The target is a Pseudonocardiales protein of the polyketide cyclase/dehydrase and lipid transport family, or possibly one domain of it: MPQVDLVSATFVVADPPRVAAAVHDEAFWRELWPGLALTVYQDRGVQGIRWNCSGALVGSCEVWLQQYGDGVIVHCYLRADLPPGQAAAAAGRTVRREVHRRQIQVNKVGFAFKDRLADRSSAGDDLPSSQA

The starting binder is an antibody Fv: VH: EVQLQESGPSLVKPSQTLSLTCSVTGDSISKKLWSWIRKFPGNKLEYMGYIFGISNTYYHPSLKSRISITRDTSKNQHYLQLSSVTTEDTATYYCANGGLEYWGEGTLVTVSA VL: DIVLTQSPATLSVTPGDSVSLSCRASQSIFRALHWYQQKSHESPRLLIKYAKRLMSGIPSRFSGSGSGTDFTLSINSVETEDFGMYFCQQSRNNLYTFGGGTKLEIK

Structure prediction before any mutation:
């Protein structure tokens, strides 16, 4: 079991290829996964992207794009461990703090991403602005 | 404001390769999705496909064996190649952004002997 | 392929008339339906996104409605500048498709 095991999901009302293009922007990766060195190990195109990560954490992360209704559910996963050599007692508190901080960041980035991609140019659209 | 401009030959012979360039101003092509669409005589529109990133492409199934969409980020251009053309490929060709919100002016390509 | 069927093929109207253009999808596309205007010798112009979101700079006499499979573009009090072709387009999946168009012409 990875020490850090994060899951987040954000619904975006936008066409699948446009969402895919946006998540392939490296600036988006740096916002989503700050402080991690990322190496793409599988580019899934409109289905998403998978990275190995190192640095502050060692493991893997993924963005999975699931077509749903008239939009896309953007799933974010981080499954990683602290680097070897951490003291066991200090590692426990460090892991809890890291998970909390990373969860806040992923949610913040997801909300900003959804807001940026959503079309809000016309009046009368009654769709909910978010679903998770 | 994003502007797109198609360029290339207006006449192509059957069996040759149709090659078009889309020049983009007002935005970088490297971070976004870019599309090609064509309009046949009789007002029928056909989405041909897209490119994003280095090599993420999608092509209309009926064109998949003949089409290539590529890009050059240093020139801020993307390209359409359609091989083995016939007179049925005569159409006005447009490039557009991913949301099909901004379109080029279109270029008529006639395939004729 | 998701097929979009537009009707009627041609609408002949007098300026000042109000009209409705139909687009029907072969399967549910929820609200992923968009409307374009194309005048002679011009590129398509996006009017409405996601069934009813009017684009910036488009006159308020244009409106859209519908979801699922049945969609309508309405023009309240047609002006002379509105004559031309109107297309619907769906973005539910990677293969975008267009309707066959409706020609709006002067009676």
């Amino acid at each position: 079991m990875p020490q850090v095991d994060l899951v987040s999901a954000t619904f975006v009302v936008a066409d699948p290829p446009r969402v895919a293009a946006a998540v392939h922007d490296e600036a988006f990766w740096r916002e989503l996964w700050p402080g991690l060195a990322l190496t793409v190990y599988q580019d899934r195109g409109v289905q998403g992207i998978r990275w190995n990560c190192s640095g502050a954490l060692v493991g893997s992360c993924e963005v999975w794009l699931q077509q749903y209704g008239d939009g896309v559910i953007v799933h974010c996963y981080l499954r990683a461990d602290l680097p070897p050599g951490q003291a066991a007692a200090a590692a426990g508190r460090t892991v809890r703090r890291e998970v909390h901080r990373r969860q806040i960041q992923v949610n913040k980035v997801g909300f900003a991403f959804k807001d940026r991609l959503a079309d809000r140019s016309s009046a009368g659209d009654d769709l909910p602005s978010s679903q998770a | 404001e994003v502007q797109l401009q198609e360029s290339g030959p207006s006449l192509v012979k059957p069996s040759q390769t149709l090659s078009l360039t889309c020049s983009v101003t007002g935005d970088s092509i490297s971070k976004k999705l870019w599309s090609w669409i064509r309009k046949f005589p009789g007002n029928k529109l056909e989405y041909m496909g897209y490119i994003f990133g280095i090599s993420n492409t999608y092509y209309h199934p009926s064109l998949k064996s003949r089409i290539s969409i590529t890009r050059d980020t240093s020139k801020n251009q993307h390209y359409l190649q359609l091989s083995s053309v016939t007179t049925e490929d005569t159409a006005t060709y447009y490039c557009a952004n991913g949301g099909l919100e901004y379109w080029g002016e279109g270029t008529l390509v006639t395939v004729s002997a | 392929d998701i097929v979009l069927t537009q009707s009627p093929a041609t609408l002949s109207v007098t300026p000042g008339d109000s009209v409705s253009l139909s687009c029907r999808a072969s399967q549910s596309i929820f609200r992923a339906l968009h409307w374009y205007q194309q005048k002679s010798h011009e590129s398509p112009r996006l009017l409405i996104k996601y069934a009813k979101r009017l684009m910036s700079g488009i006159p308020s006499r244009f409106s859209g409605s519908g979801s699922g499979t049945d969609f309508t573009l309405s023009i309240n009090s047609v002006e002379t500048e509105d004559f031309g072709m109107y297309f619907c387009q769906q973005s539910r999946n990677n293969l975008y498709t267009f309707g066959g168009g409706t020609k709006l012409e002067i009676k």

Numbering is sequential along each chain, and antibody residues are marked heavy or light. The structures are predictions, and every change in binding is computed from them rather than measured.

The site centers on target Asp15 and the helix after it. Light Tyr50, Ser91 and Tyr96 surround the aspartate, while heavy Leu33, Tyr50 and Phe52 lie against the helix. Alongside, light Phe30, Arg31 and Arg92 hold the target's Gly69–Asp70 loop.

## Candidate 1: light 94

Light N94D is computed to be strongly unfavorable. The asparagine only grazes target Pro16, Pro17 and Val46, yet the mutant cannot be placed reliably on the target. Those contacts explain little, though a carboxylate may be costly beside nonpolar residues.

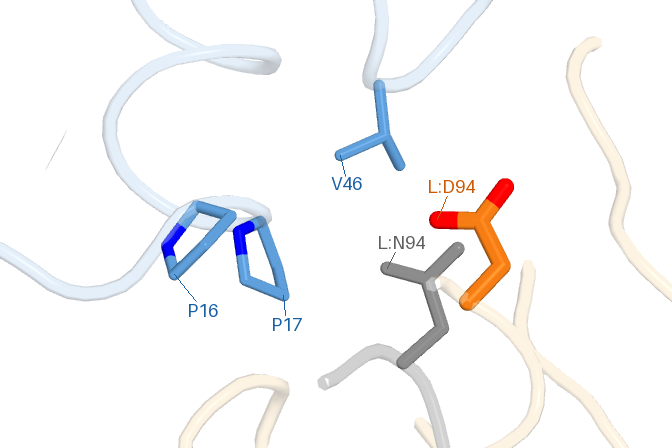
Light N94D near target Pro16, Pro17 and Val46, with the old side chain gray, the new one orange and the target blue. Here and below, any dashes link polar atoms that lie close in one sampled model; the text counts only contacts that most of the models share.

## Candidate 2: light 55

With light M55L, predicted binding is essentially unchanged. Methionine brushes target Ser121 and leucine makes no consistent contact, so the position looks peripheral. The parent keeps methionine.

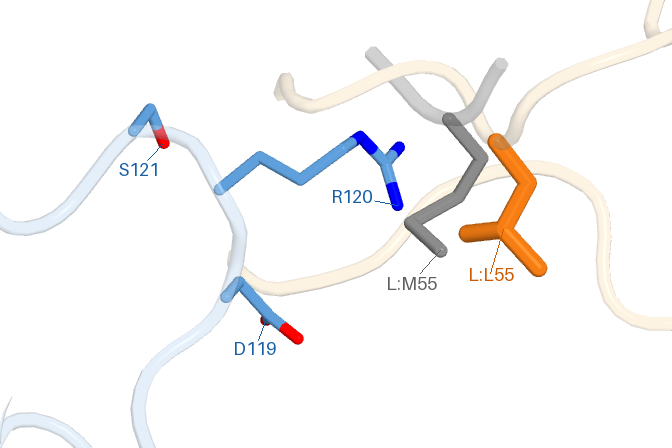
Light M55L beside target Asp119, Arg120 and Ser121.

## Candidate 3: across the light CDRs

Light A32R, Y50D, N94D and Y96F together make the modelled interaction much weaker, with no dependable pose. In the parent, light Ala32 skims target Asp70, and light Tyr50 and Tyr96 both hydrogen-bond to target Asp15, the former through its backbone. Losing those hydroxyls probably hurts, but light N94D could suffice alone.

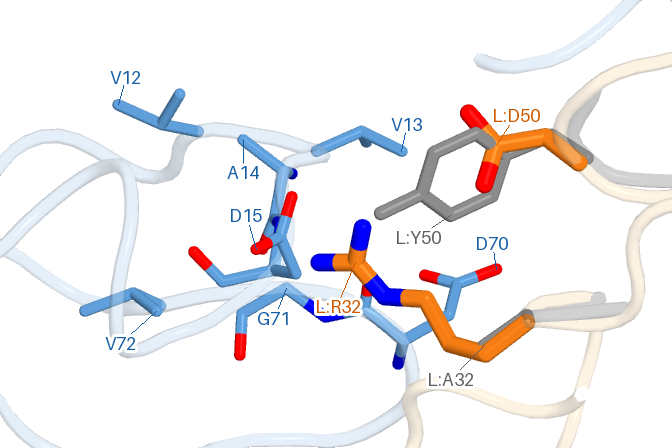
Light Y50D and A32R laid onto the parent's pose, near target Val13, Ala14, Asp15 and Asp70.

## Candidate 4: heavy 50 and 56

Heavy Y50M and N56K sharply reduce predicted binding. Heavy Tyr50 rests on target Pro17, a common ring-on-ring pairing, and heavy Asn56 hydrogen-bonds to target Asp43. Flexible replacements may reproduce neither contact, but the pose is uncertain and their effects cannot be separated.

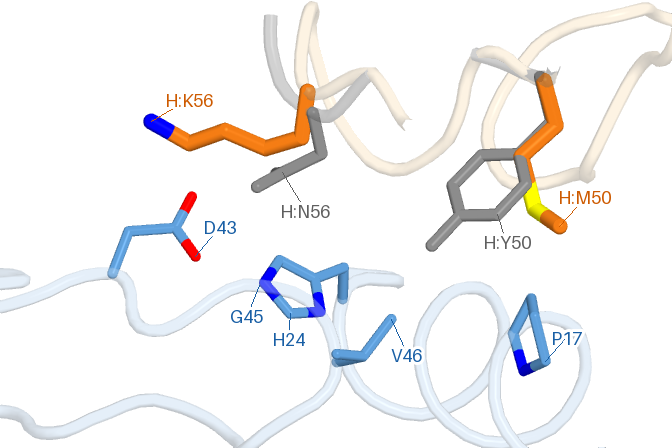
Heavy N56K and Y50M laid onto the parent's pose, near target Pro17, Asp43 and Val46.

## Candidate 5: heavy 50, 52 and 98, light 92

Heavy Y50W, F52I and G98N with light R92M are computed to be highly unfavorable, and no clear docking emerges. The parent's heavy Tyr50 and Phe52 cover the target helix from Pro17 to His24, heavy Gly98 approaches target Asp15, and light Arg92 bonds to the target backbone at Gly69. Crowding or lost contacts could each contribute.

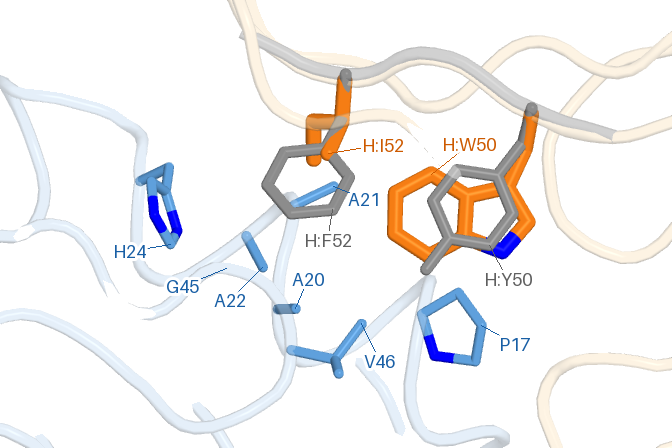
Heavy F52I and Y50W laid onto the parent's pose, near target Pro17, Ala20, Ala21 and His24.

## Candidate 6: light 96

Light Y96W weakens the modelled interaction. Tryptophan still lies against target Asp15 and reaches Pro17, while light Tyr50 gains contacts with target Asp70 and Asp119. However, the hydrogen bond from light Tyr96 to target Asp15 disappears, and the additions apparently fail to compensate.

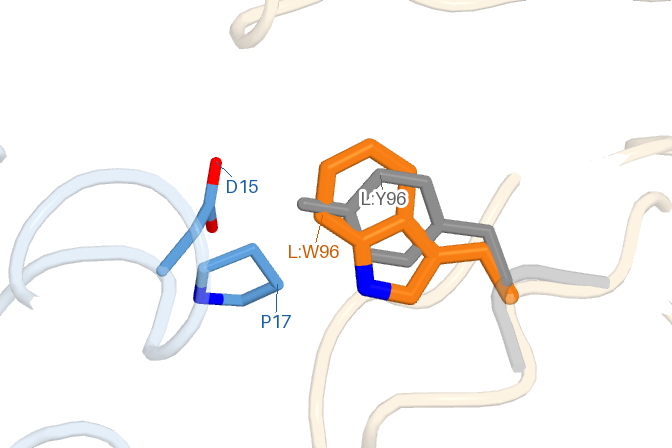
Light Y96W beside target Asp15 and Pro17.

## Candidate 7: light 30

After light F30L, predicted binding is greatly reduced. Phenylalanine lies over target Gly69 and Asp70, whereas the leucine mutant has no trustworthy placement. Glycine leaves the backbone exposed, and a flat ring probably covers it better than a branched side chain.

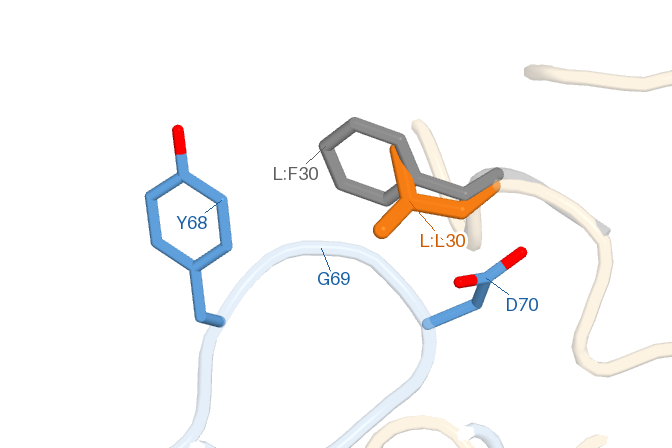
Light F30L laid onto the parent's pose, near target Tyr68, Gly69 and Asp70.

## Candidate 8: light 50 and 96

The modelled interaction gets far weaker with light Y50E and Y96R, and the pose is unresolved. Both tyrosines that bond to target Asp15 are gone, including the ring covering target Val13 and Ala14. Glutamate may also be repelled by target Asp15 and Asp70.

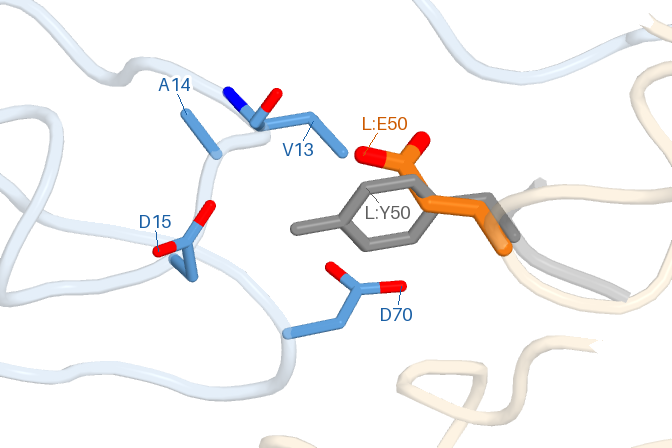
Light Y50E laid onto the parent's pose, near target Val13, Ala14, Asp15 and Asp70.

## Candidate 9: light 30 and CDR-L3

Light F30R, S91I, N94D and Y96E are computed to be very unfavorable, yielding no reliable complex. The set repeats light N94D and removes the ring over target Gly69. It also puts bulk and negative charge where light Ser91 and Tyr96 meet target Asp15, so several causes are plausible.

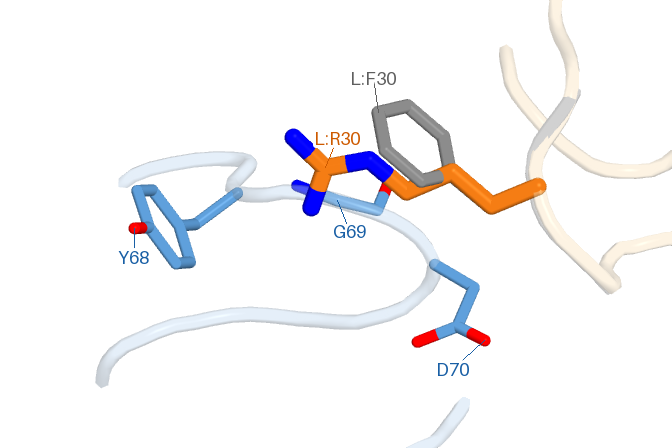
Light F30R laid onto the parent's pose, near target Tyr68, Gly69 and Asp70.

## Candidate 10: light 91

Light S91A improves predicted binding and is carried forward. Alanine touches target Asp15 as serine does, but light His34 now hydrogen-bonds to that aspartate, perhaps because removing the hydroxyl clears its approach. Heavy Leu33 also reaches target Arg18 and light Arg31 reaches target Pro128, while light Arg92 loses its backbone bond to target Gln67.

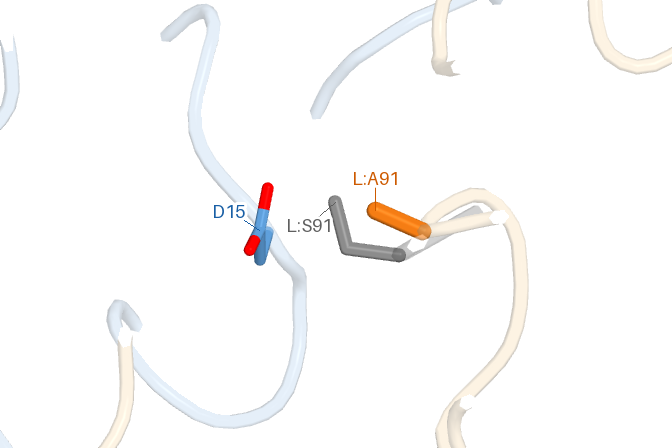
Light S91A beside target Asp15.

## Candidate 11: light 30 and 92

Light F30W and R92S leave the modelled interaction much weaker than the new parent's, with the docking in doubt. Both original residues lean on target Gly69, and the arginine also bonds to its backbone. The indole may be too large here, though the shortening to serine is not tested separately.

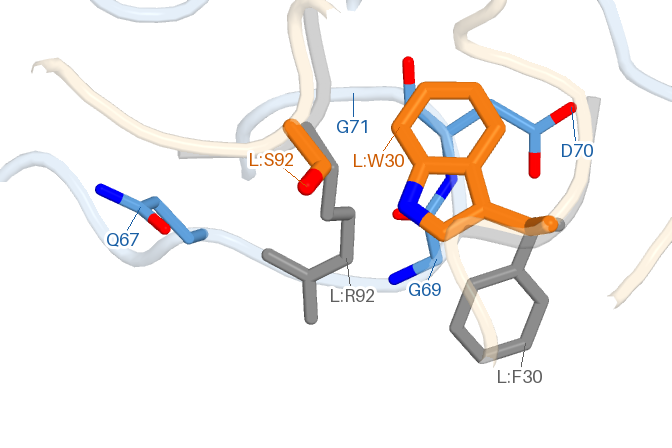
Light F30W and R92S laid onto the parent's pose, near target Gln67, Gly69 and Asp70.

## Candidate 12: heavy 56, light 30, 92 and 94

Heavy N56T with light F30G, R92Q and N94D reduces predicted binding severely and gives no credible pose. Glycine strips away the ring over target Gly69. The hydrogen bonds from heavy Asn56 to target Asp43, light Arg92 to target Gly69 and, in this parent, light Asn94 to target Gln67 are also at risk.

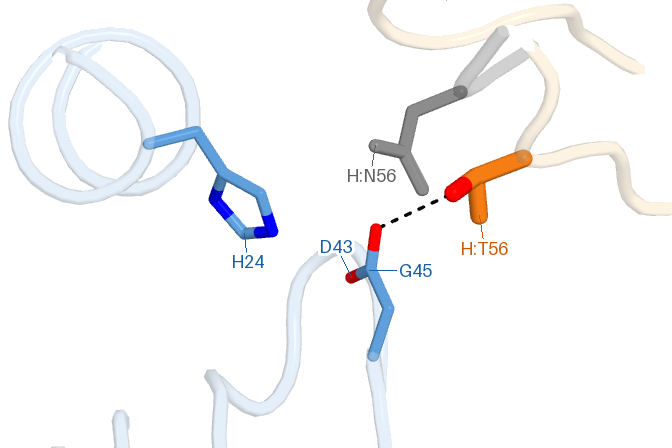
Heavy N56T beside target His24, Asp43 and Gly45.

## Candidate 13: heavy 98, light 30, 53 and 91

Heavy G98Q with light F30S, R53K and A91T is computed to be strongly unfavorable, and its placement is uncertain. In the parent, heavy Gly98 grazes target Arg18 and light Arg53 touches target Ser122. Losing the light Phe30 ring is a likely cause, and threonine may also crowd target Asp15.

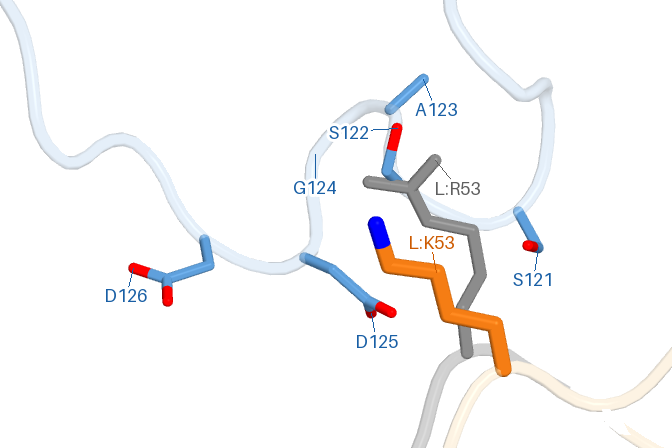
Light R53K beside the target stretch from Ser121 to Asp126.

## Candidate 14: heavy 34 and 58, light 30 and 92

With heavy W34I and Y58N plus light F30Y and R92S, the modelled interaction gets stronger, and all four mutations enter the parent. Light Tyr30 preserves the cover over target Gly69 and Asp70, while light Ser92 gives up the arginine's hold on Gly69. Heavy Asn58 loses the tyrosine's contact with target Val46, and heavy 34 has no consistent contact before or after.

The pose shifts and sheds other contacts, so the interface does not readily explain the gain. Since light R92S is tolerated here, tryptophan becomes the likelier problem in candidate 11.

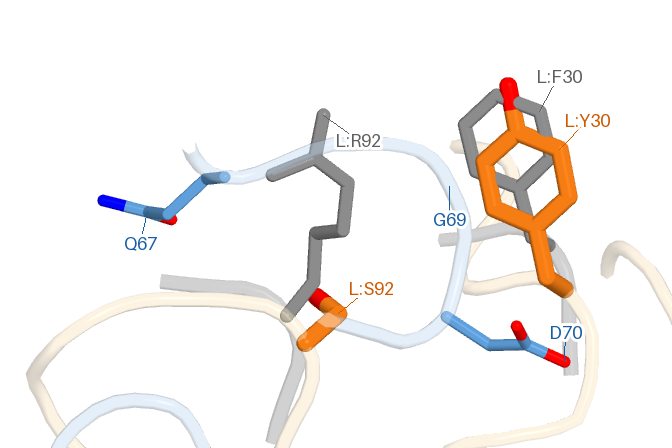
Light F30Y and R92S beside target Gln67, Gly69 and Asp70.

## Candidate 15: heavy 52, light 50

Heavy F52I and light Y50R improve predicted binding, and both are kept. Light Tyr50 covers target Val13 and Ala14 and hydrogen-bonds to Ala14 and Asp15. Arginine instead forms salt bridges with target Asp15 and Asp70, bonds to the Asp70 backbone and touches Asp119. Heavy Ile52 retains target His24 and Gly45 but releases Ala20, Ala21 and Val46.

As the pose shifts, heavy Ser28 and Ile29 engage target Asp25, Ala21 and Ala22, while heavy Asn56 loses its bond to target Asp43. A cation among the aspartates is an attractive explanation, consistent with the poor showing of candidates carrying acids at light 50, but neither mutation is isolated.

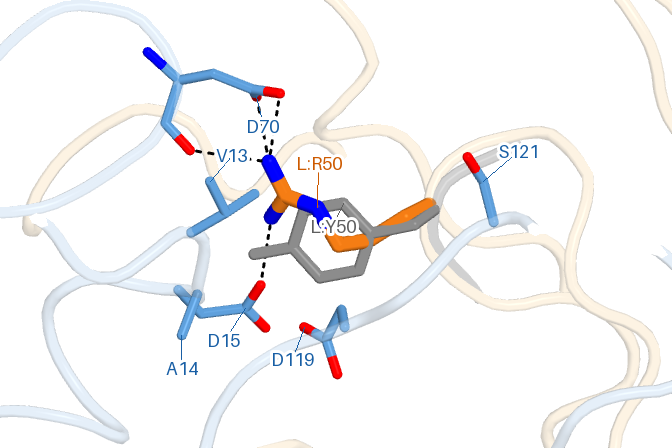
Light Y50R among target Val13, Ala14, Asp15, Asp70 and Asp119.

## Candidate 16: heavy 50, light 30, 53 and 94

Heavy Y50I with light Y30L, R53P and N94K greatly reduces predicted binding, leaving no convincing pose. The set removes the rings over target Pro17 and Gly69 and the salt bridge from light Arg53 to target Asp119, and puts a charge near target Val46. Leucine at light 30 is already suspect from candidate 7.

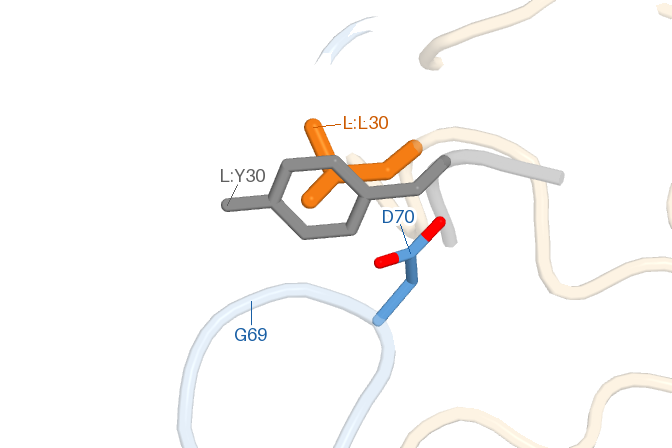
Light Y30L beside target Gly69 and Asp70.

## The resulting design

Candidate 15 is the best overall, with a confidently modelled interface and predicted binding far better than at the start. It carries heavy W34I, F52I and Y58N and light F30Y, Y50R, S91A and R92S: VH: EVQLQESGPSLVKPSQTLSLTCSVTGDSISKKLISWIRKFPGNKLEYMGYIIGISNTNYHPSLKSRISITRDTSKNQHYLQLSSVTTEDTATYYCANGGLEYWGEGTLVTVSA VL: DIVLTQSPATLSVTPGDSVSLSCRASQSIYRALHWYQQKSHESPRLLIKRAKRLMSGIPSRFSGSGSGTDFTLSINSVETEDFGMYFCQQASNNLYTFGGGTKLEIK

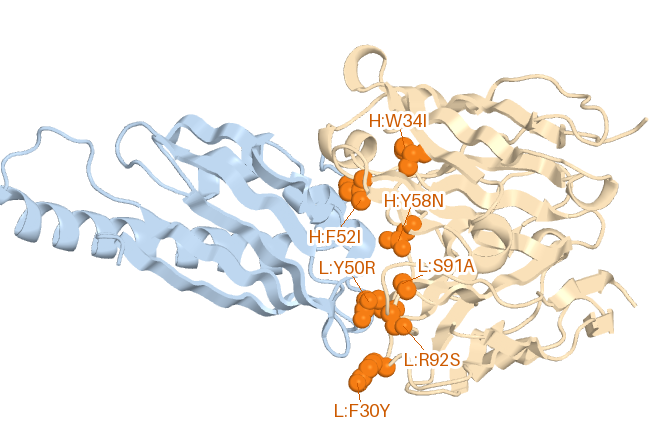
The whole final complex, with the target pale blue, the binder pale orange and side chains that differ from the start as orange spheres.

## What the target wants

The predictions favor hydrogen-bond donors and well-placed positive charge facing the target's aspartates. Light Arg50 bridges target Asp15 and Asp70, and light Lys49 and Arg53 pair with target Asp119. Around target Asp15, they prefer a small alanine at light 91, with light His34 supplying a hydrogen bond, and tyrosine over tryptophan at light 96.

They also favor a single aromatic ring, phenylalanine or tyrosine, at light 30 over target Gly69. Heavy Ile29, Leu33, Tyr50 and Ile52 provide nonpolar cover for the target helix.

The clearest things to avoid in these models are leucine at light 30 and aspartate at light 94, each very costly alone. Acids at light 50, larger residues at light 91 or heavy 98, and replacements for heavy Tyr50 also look risky, though that evidence comes only from combined mutations.